User: The target is the phosphotransferase system lactose/cellobiose-specific IIB subunit from Halanaerobiales.

Target sequence: MKILLVCNAGMSTSLLVEKMKEAAENRELDILINAVSCGKFEDSFEEYDVVLLGPQIKYKEKSMRKIAEAKGTALDVVDSAAYGMVDGEKALDQAIQLVKQ

Starting minibinder: SREEKREYSLKNLKEFYREYQELKEEVENEEEEGDEEEIEELEEDLEEFEKDLIEFARTLAKALA

The predicted pose of the binder on its target:
């Protein structure tokens, strides 16, 4: 499973990605997790099974969702509490639930 | 720990607010040089961004309670 996180400047998401990778390793899951900026979204998302948006770019969610859904890629906004408190377990769960749907 | 969650939350809220200030500055720059359509789009983005910032702050406050 491949997860793409998208944030506005590509800077504050790196710790969340680290925590999500730790959670996946602890569960012994084969999950690839990467992050890109908004500007790289259109060039990157097709290689991934699910896209999670940082809450800072929630205002772009509708337009990005249309792009992702046109290619069959699931997309959601990271839970604000999970993002703010850097909860890698909860963010990983959110991504897994989207793929299972 | 609770202290780590508070520190992460404060840092992330500060970053969110800084990005709000950057977007406001972009709107001001466009008002000087941009066309009316671009200004309107940026002002709408700024309004939505502010709403999202307030909701983010409320969510974190509730989660830390």

Expert: All structures and outcomes here are a model's predictions, plausible but untested by experiment.

User: What happens with the binder replacements S to V at position 9 and D to F at position 52?

Expert: The modelled interface deteriorates sharply, leaving no reliable pose. In the starting design, S9 on the first helix makes a backbone hydrogen bond with target G84. D52, on the second, rests against target K58 and hydrogen-bonds to the backbone of target Y59. Larger, greasier side chains may crowd these spots.

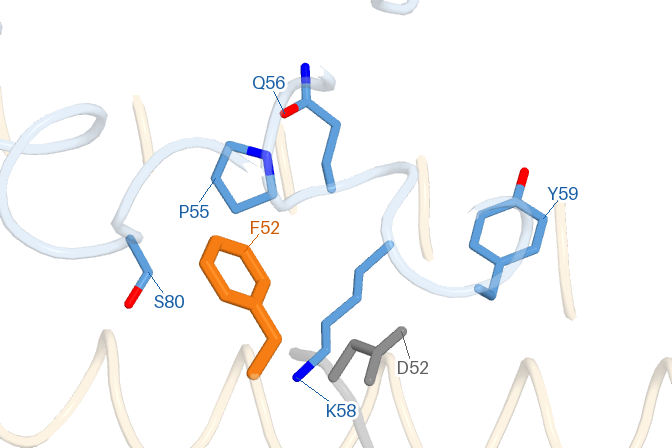
D to F at position 52 near target K58 and Y59, with the old side chain gray, the new orange and target residues blue. These views use one predicted model apiece and draw its polar contacts as dashes; a bond that most other predictions lack is treated as absent in the text.

User: What about F to I at position 16 with E to I at 19?

Expert: This variant is far less likely to bind, by the model. F16 lay against target P55 and Q56, while E19 hydrogen-bonded to target N8. Isoleucine offers neither a flat ring nor a polar tip, which may explain why no convincing complex emerges.

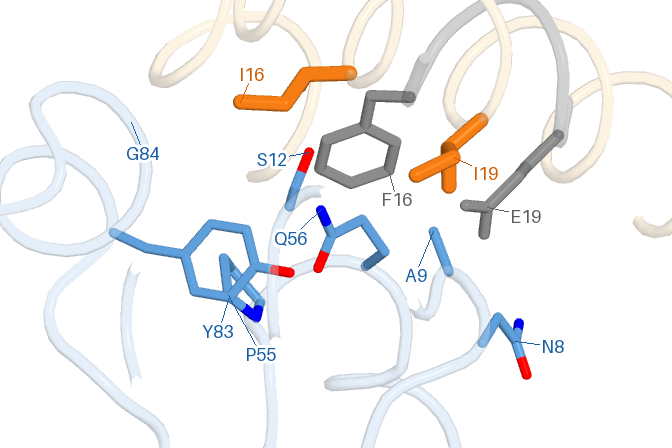
F to I at 16 and E to I at 19, near target N8, P55 and Q56.

User: And F to I at 16 with E to Q at 19?

Expert: Again the modelled interface deteriorates severely. Glutamine could still hydrogen-bond to target N8, yet the pose stays uncertain. Suspicion falls on losing the F16 ring, though that replacement is never tested alone.

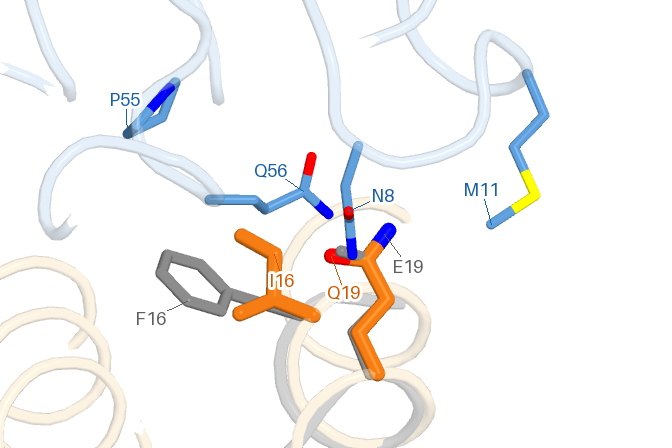
E to Q at 19 and F to I at 16, overlaid on the earlier pose near target N8, P55 and Q56.

User: Suppose K to D at position 5, S to D at 9, E to D at 48 and F to Q at 49?

Expert: Predicted binding becomes much less likely, with no dependable placement. K5 leaned on target M85, and F49 on target Y59, which E48 only grazed. Aspartate lacks lysine's long hydrocarbon stem, and at 9 it might press a charge against the target backbone.

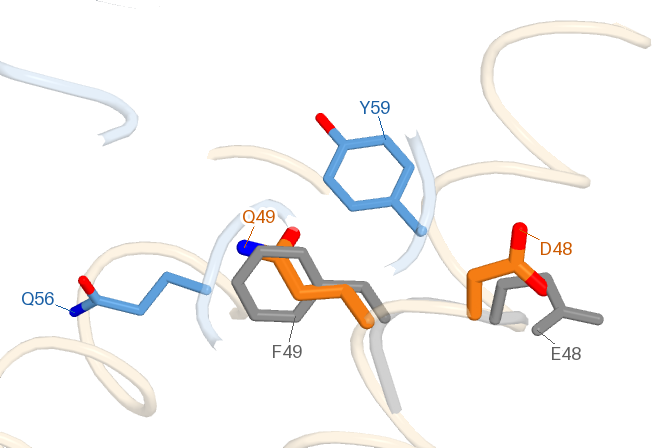
F to Q at 49 and E to D at 48, overlaid on the earlier pose near target Q56 and Y59.

User: How about K to M at position 5, Y to R at 8, F to L at 56 and L to M at 64?

Expert: The modelled interface deteriorates so far that the binder's placement is unclear. Y8 covered target L15, M85 and V86, and F56 covered target P55, S80, Y83 and G84. Losing both broad rings plausibly matters more than the replacements beside target M85.

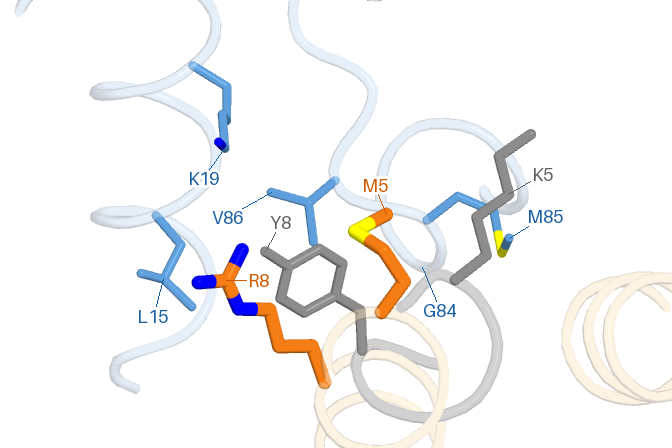
Y to R at 8 and K to M at 5, near target L15, M85 and V86.

User: What do A to T at position 63 and L to M at 64 do?

Expert: They make binding far less likely, by the model, and no clear pose survives. A63 sat against target M85, which L64 just brushed. Branched threonine may fit poorly there, and it favors helices less than alanine.

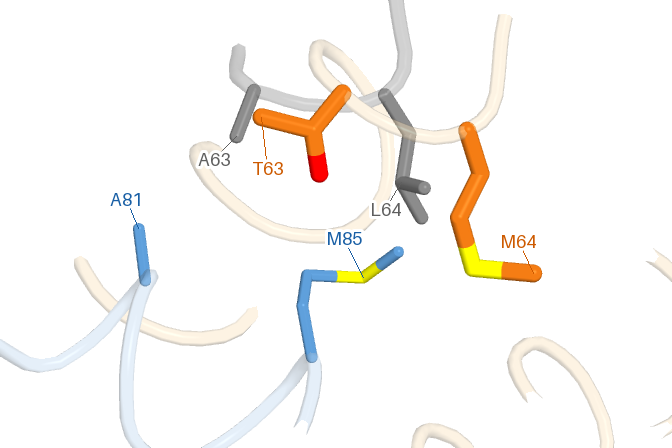
A to T at 63 and L to M at 64, near target A81 and M85.

User: Take S to N at position 9, F to D at 16, F to H at 49 and L to Q at 60.

Expert: The modelled interface deteriorates drastically. F16 on target P55 and L60 on target G84 supplied nonpolar surface. Polar replacements are costly to shield from water, a possible reason the model cannot place this variant.

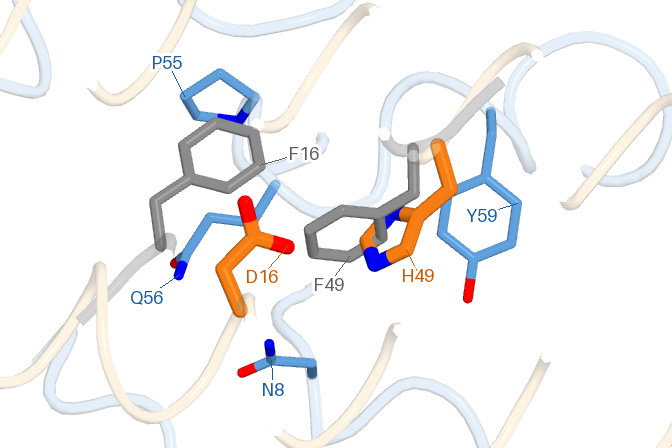
F to D at 16 and F to H at 49, near target P55, Q56 and Y59.

User: And Y to F at position 8, S to N at 9, R to A at 18 and F to N at 49?

Expert: By the model, this one is much less likely to bind, lacking any settled pose. Position 8 keeps its ring and R18 had no lasting contact, so asparagine crowding target G84 or replacing the ring on target Y59 could be responsible.

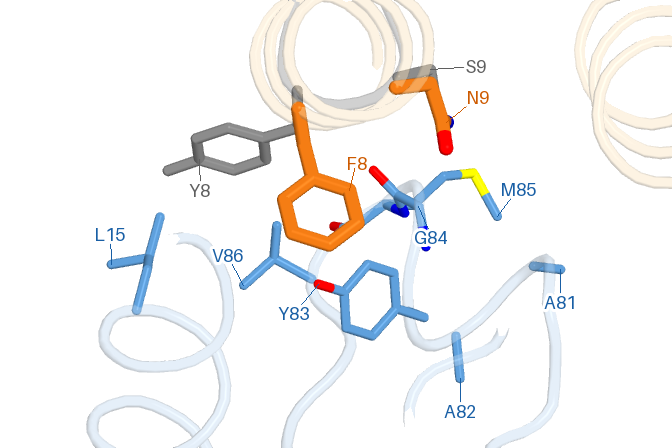
Y to F at 8 and S to N at 9, overlaid on the earlier pose near target L15, G84 and M85.

User: What about S to A at position 9, K to M at 11, F to M at 49 and D to G at 52?

Expert: The modelled interface holds about level, so the starting design stays. A9 keeps the backbone bond to target G84, the binder's M11 reaches target S12, and M49 still meets target Y59. G52 gives up aspartate's contacts, so gains and losses may cancel.

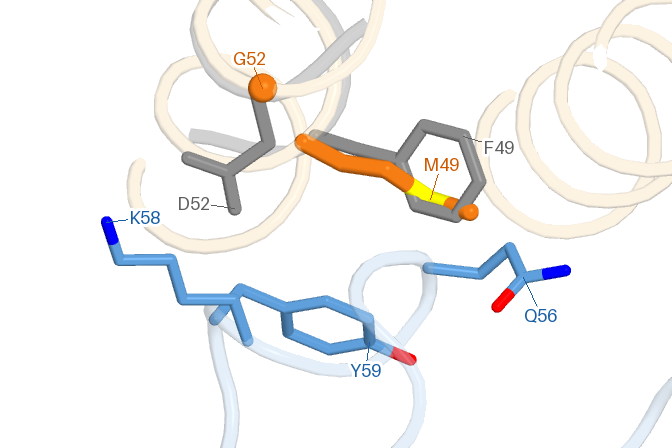
F to M at 49 and D to G at 52, near target K58 and Y59.

User: What comes of K to R at position 5, N to H at 12, E to K at 15 and E to R at 48?

Expert: Binding is less likely, by the model. N12 hydrogen-bonded to the backbone of target Y83 and G84; H12 keeps only the G84 bond, and binder L60 loses touch with that glycine. Histidine's bulk may be to blame. K15 bonding to the backbone of target G10 and R48 settling on target Y59 apparently do not compensate.

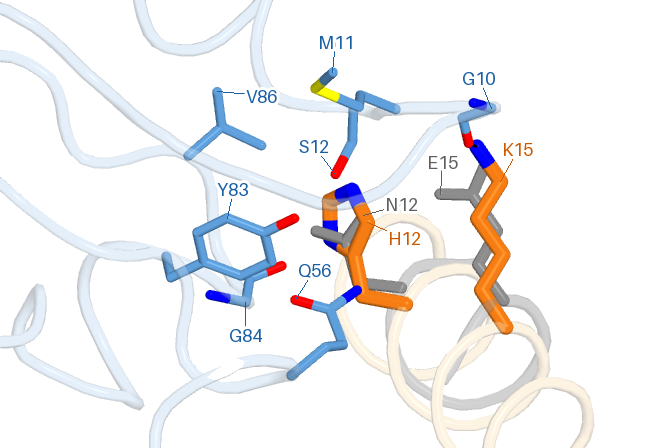
N to H at 12 and E to K at 15, near target G10, Y83 and G84.

User: Consider K to V at position 5, Y to F at 8, F to K at 56 and L to E at 60.

Expert: A steep deterioration leaves the modelled interface undefined. F56 and L60 both lay over target G84, and charged replacements probably suit that uncharged patch badly.

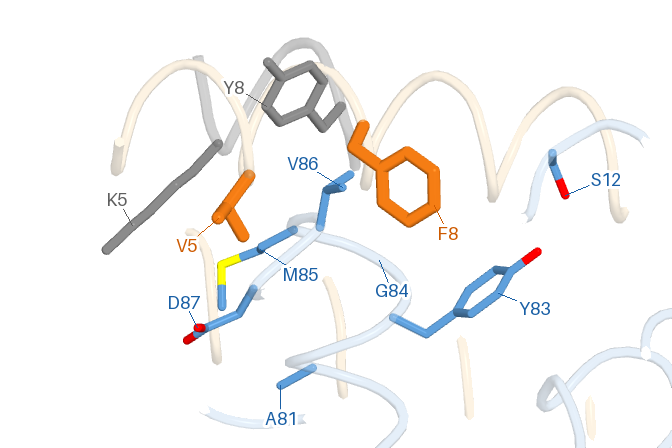
Y to F at 8 and K to V at 5, overlaid on the earlier pose near target G84, M85 and V86.

User: And K to S at position 5, Y to L at 8, E to V at 48 and T to L at 59?

Expert: The variant is far less likely to bind, by the model, and its position is unresolved. Smaller residues at 5 and 8 may uncover target M85, while leucine could overfill T59's place against target S80 and A81.

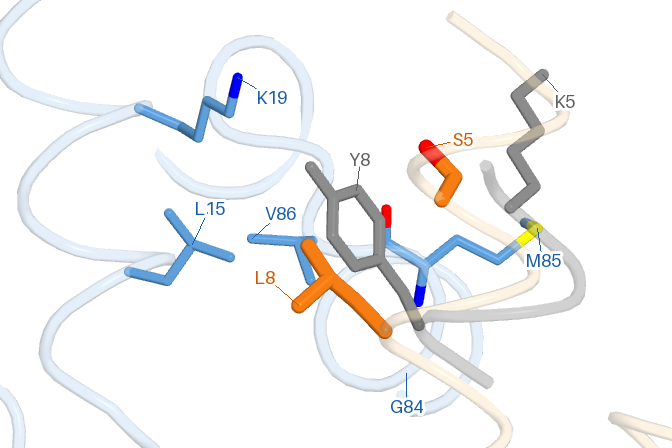
Y to L at 8 and K to S at 5, overlaid on the earlier pose near target L15, M85 and V86.

User: How do E to Q at position 15, D to A at 45, F to Y at 49 and D to Y at 52 fare?

Expert: The modelled interface deteriorates heavily, with no trustworthy pose. D45, F49 and D52 all met target Y59. Since a variant with glycine at 52 held level, added bulk there seems a likelier problem than the lost hydrogen bond.

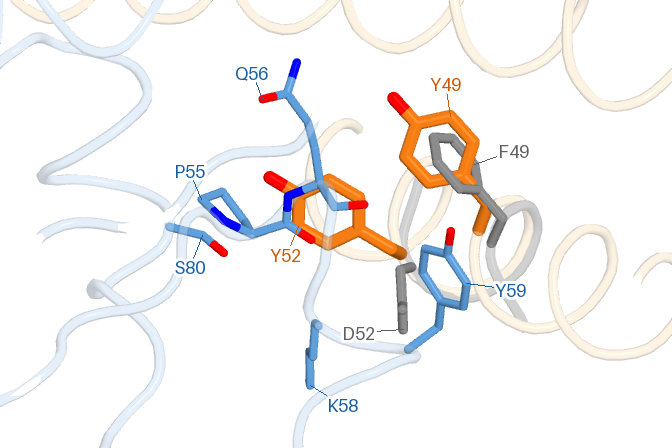
D to Y at 52 and F to Y at 49, overlaid on the earlier pose near target K58 and Y59.

User: What about D to T at position 45 with A to L at 63?

Expert: Predicted binding is much less likely, and the arrangement becomes uncertain. D45 touched target Y59, and A63 touched target M85. As with threonine at 63, the space may be too tight, though both variants carry another replacement.

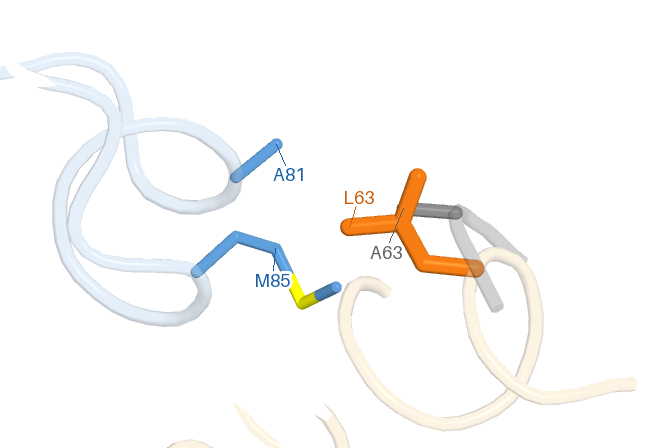
A to L at 63, near target A81 and M85.

User: Suppose N to D at position 12, E to L at 19, Q to L at 21 and F to M at 49?

Expert: The modelled interface deteriorates greatly, and no firm pose remains. Aspartate cannot donate N12's hydrogen bonds and may repel the backbone oxygens of target Y83 and G84. Leucine cannot make E19's bond to target N8. Q21 had no regular contact, and M49 was tolerated earlier.

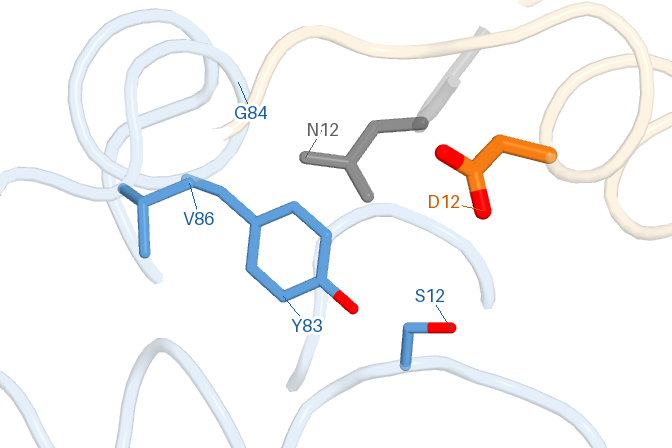
N to D at 12, near target Y83 and G84.

User: And S to A at position 9, N to G at 12, F to S at 49 and T to A at 59?

Expert: The modelled interface improves, making this the best design so far. A9 keeps its bond to target G84 and now touches target M85. G12 sheds asparagine's hydrogen bonds, A59 only skims target S80, and S49 still meets target Y59. Elsewhere, binder L23 and E48 settle against that tyrosine and E55 forms a salt bridge with target K58, though Y8 leaves target M85. Smaller side chains may let the helices seat better, but no single replacement can be credited.

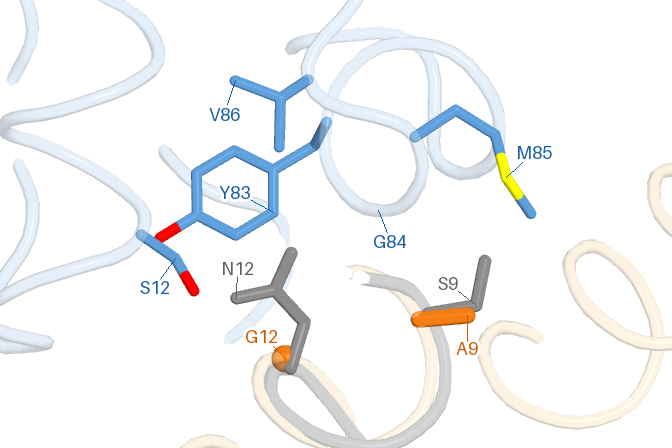
N to G at 12 and S to A at 9, near target Y83, G84 and M85.

User: Building on that, what about K to M at position 11 and E to A at 30?

Expert: This variant is more likely to bind, by the model, and becomes the best design so far. Binder K11 had come to rest on target M11; methionine extends that contact to target S12 and L15. A flexible, nonpolar chain plausibly suits this greasy patch. Position 30 stays clear of the target, although its contribution cannot be separated.

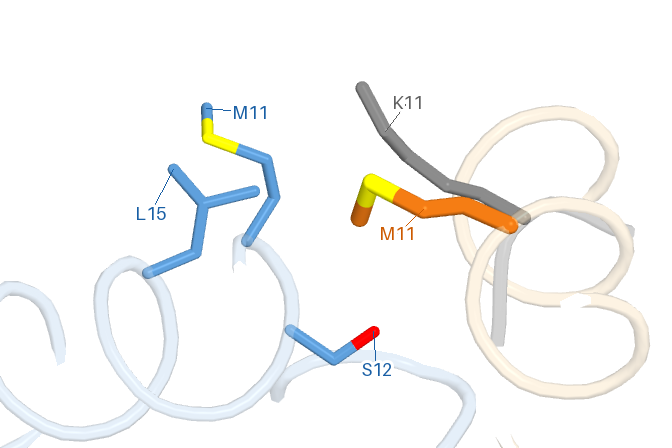
K to M at 11, near target M11, S12 and L15.

User: And adding R to K at position 6 and E to K at 41?

Expert: The modelled interface is essentially unchanged, so neither is kept. Neither position holds a contact with the target before or after.

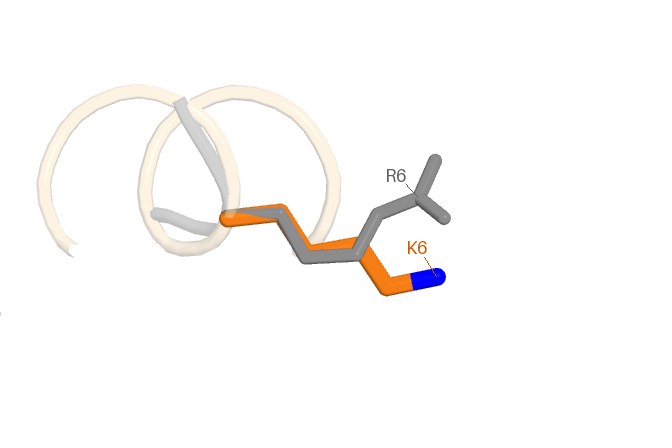
R to K at 6, with no target residue close enough to draw.

User: Which design comes out best overall?

Expert: The one adding M11 and A30 to A9, G12, S49 and A59. It has a confidently predicted interface and is more likely to bind than the start, by the model.

Final sequence: SREEKREYALMGLKEFYREYQELKEEVENAEEEGDEEEIEELEEDLEESEKDLIEFARALAKALA

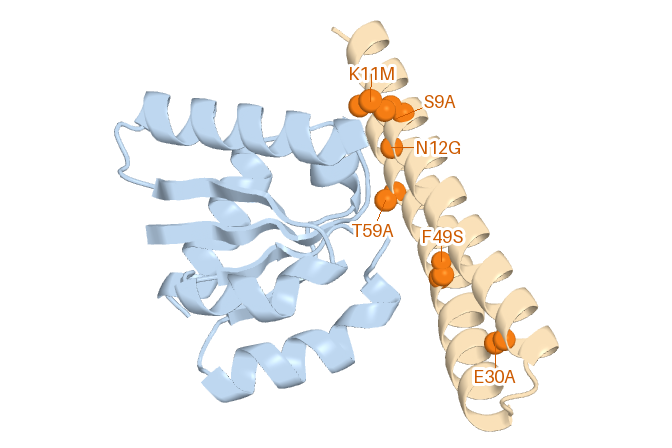
The final complex, with the target pale blue, the binder pale orange and side chains differing from the start as orange spheres.

User: What does this target want from a binder?

Expert: The predictions favor nonpolar cover with little crowding, though every variant combined replacements, so individual preferences are inferred. The final binder places aromatic Y8 on target L15, M85 and V86, F16 on target P55 and Q56, and F56 on target P55, S80, Y83 and G84. Its methionine at 11 covers target M11, S12 and L15, while K5, L60, A63 and L64 surround target M85.

Small residues are favored at 9, 12, 59 and 63, with position 9 bonding backbone to backbone with target G84. Binder L23 and D45 meet target Y59, and position 49 needs no ring. Polar contacts come from E15 at target S12, E19 at target Q56, and D52 at target K58 and Y59.

The predictions argue against losing the rings at 8, 16 and 56, adding bulk at 9, 12, 52, 59 or 63, and placing charges against target G84.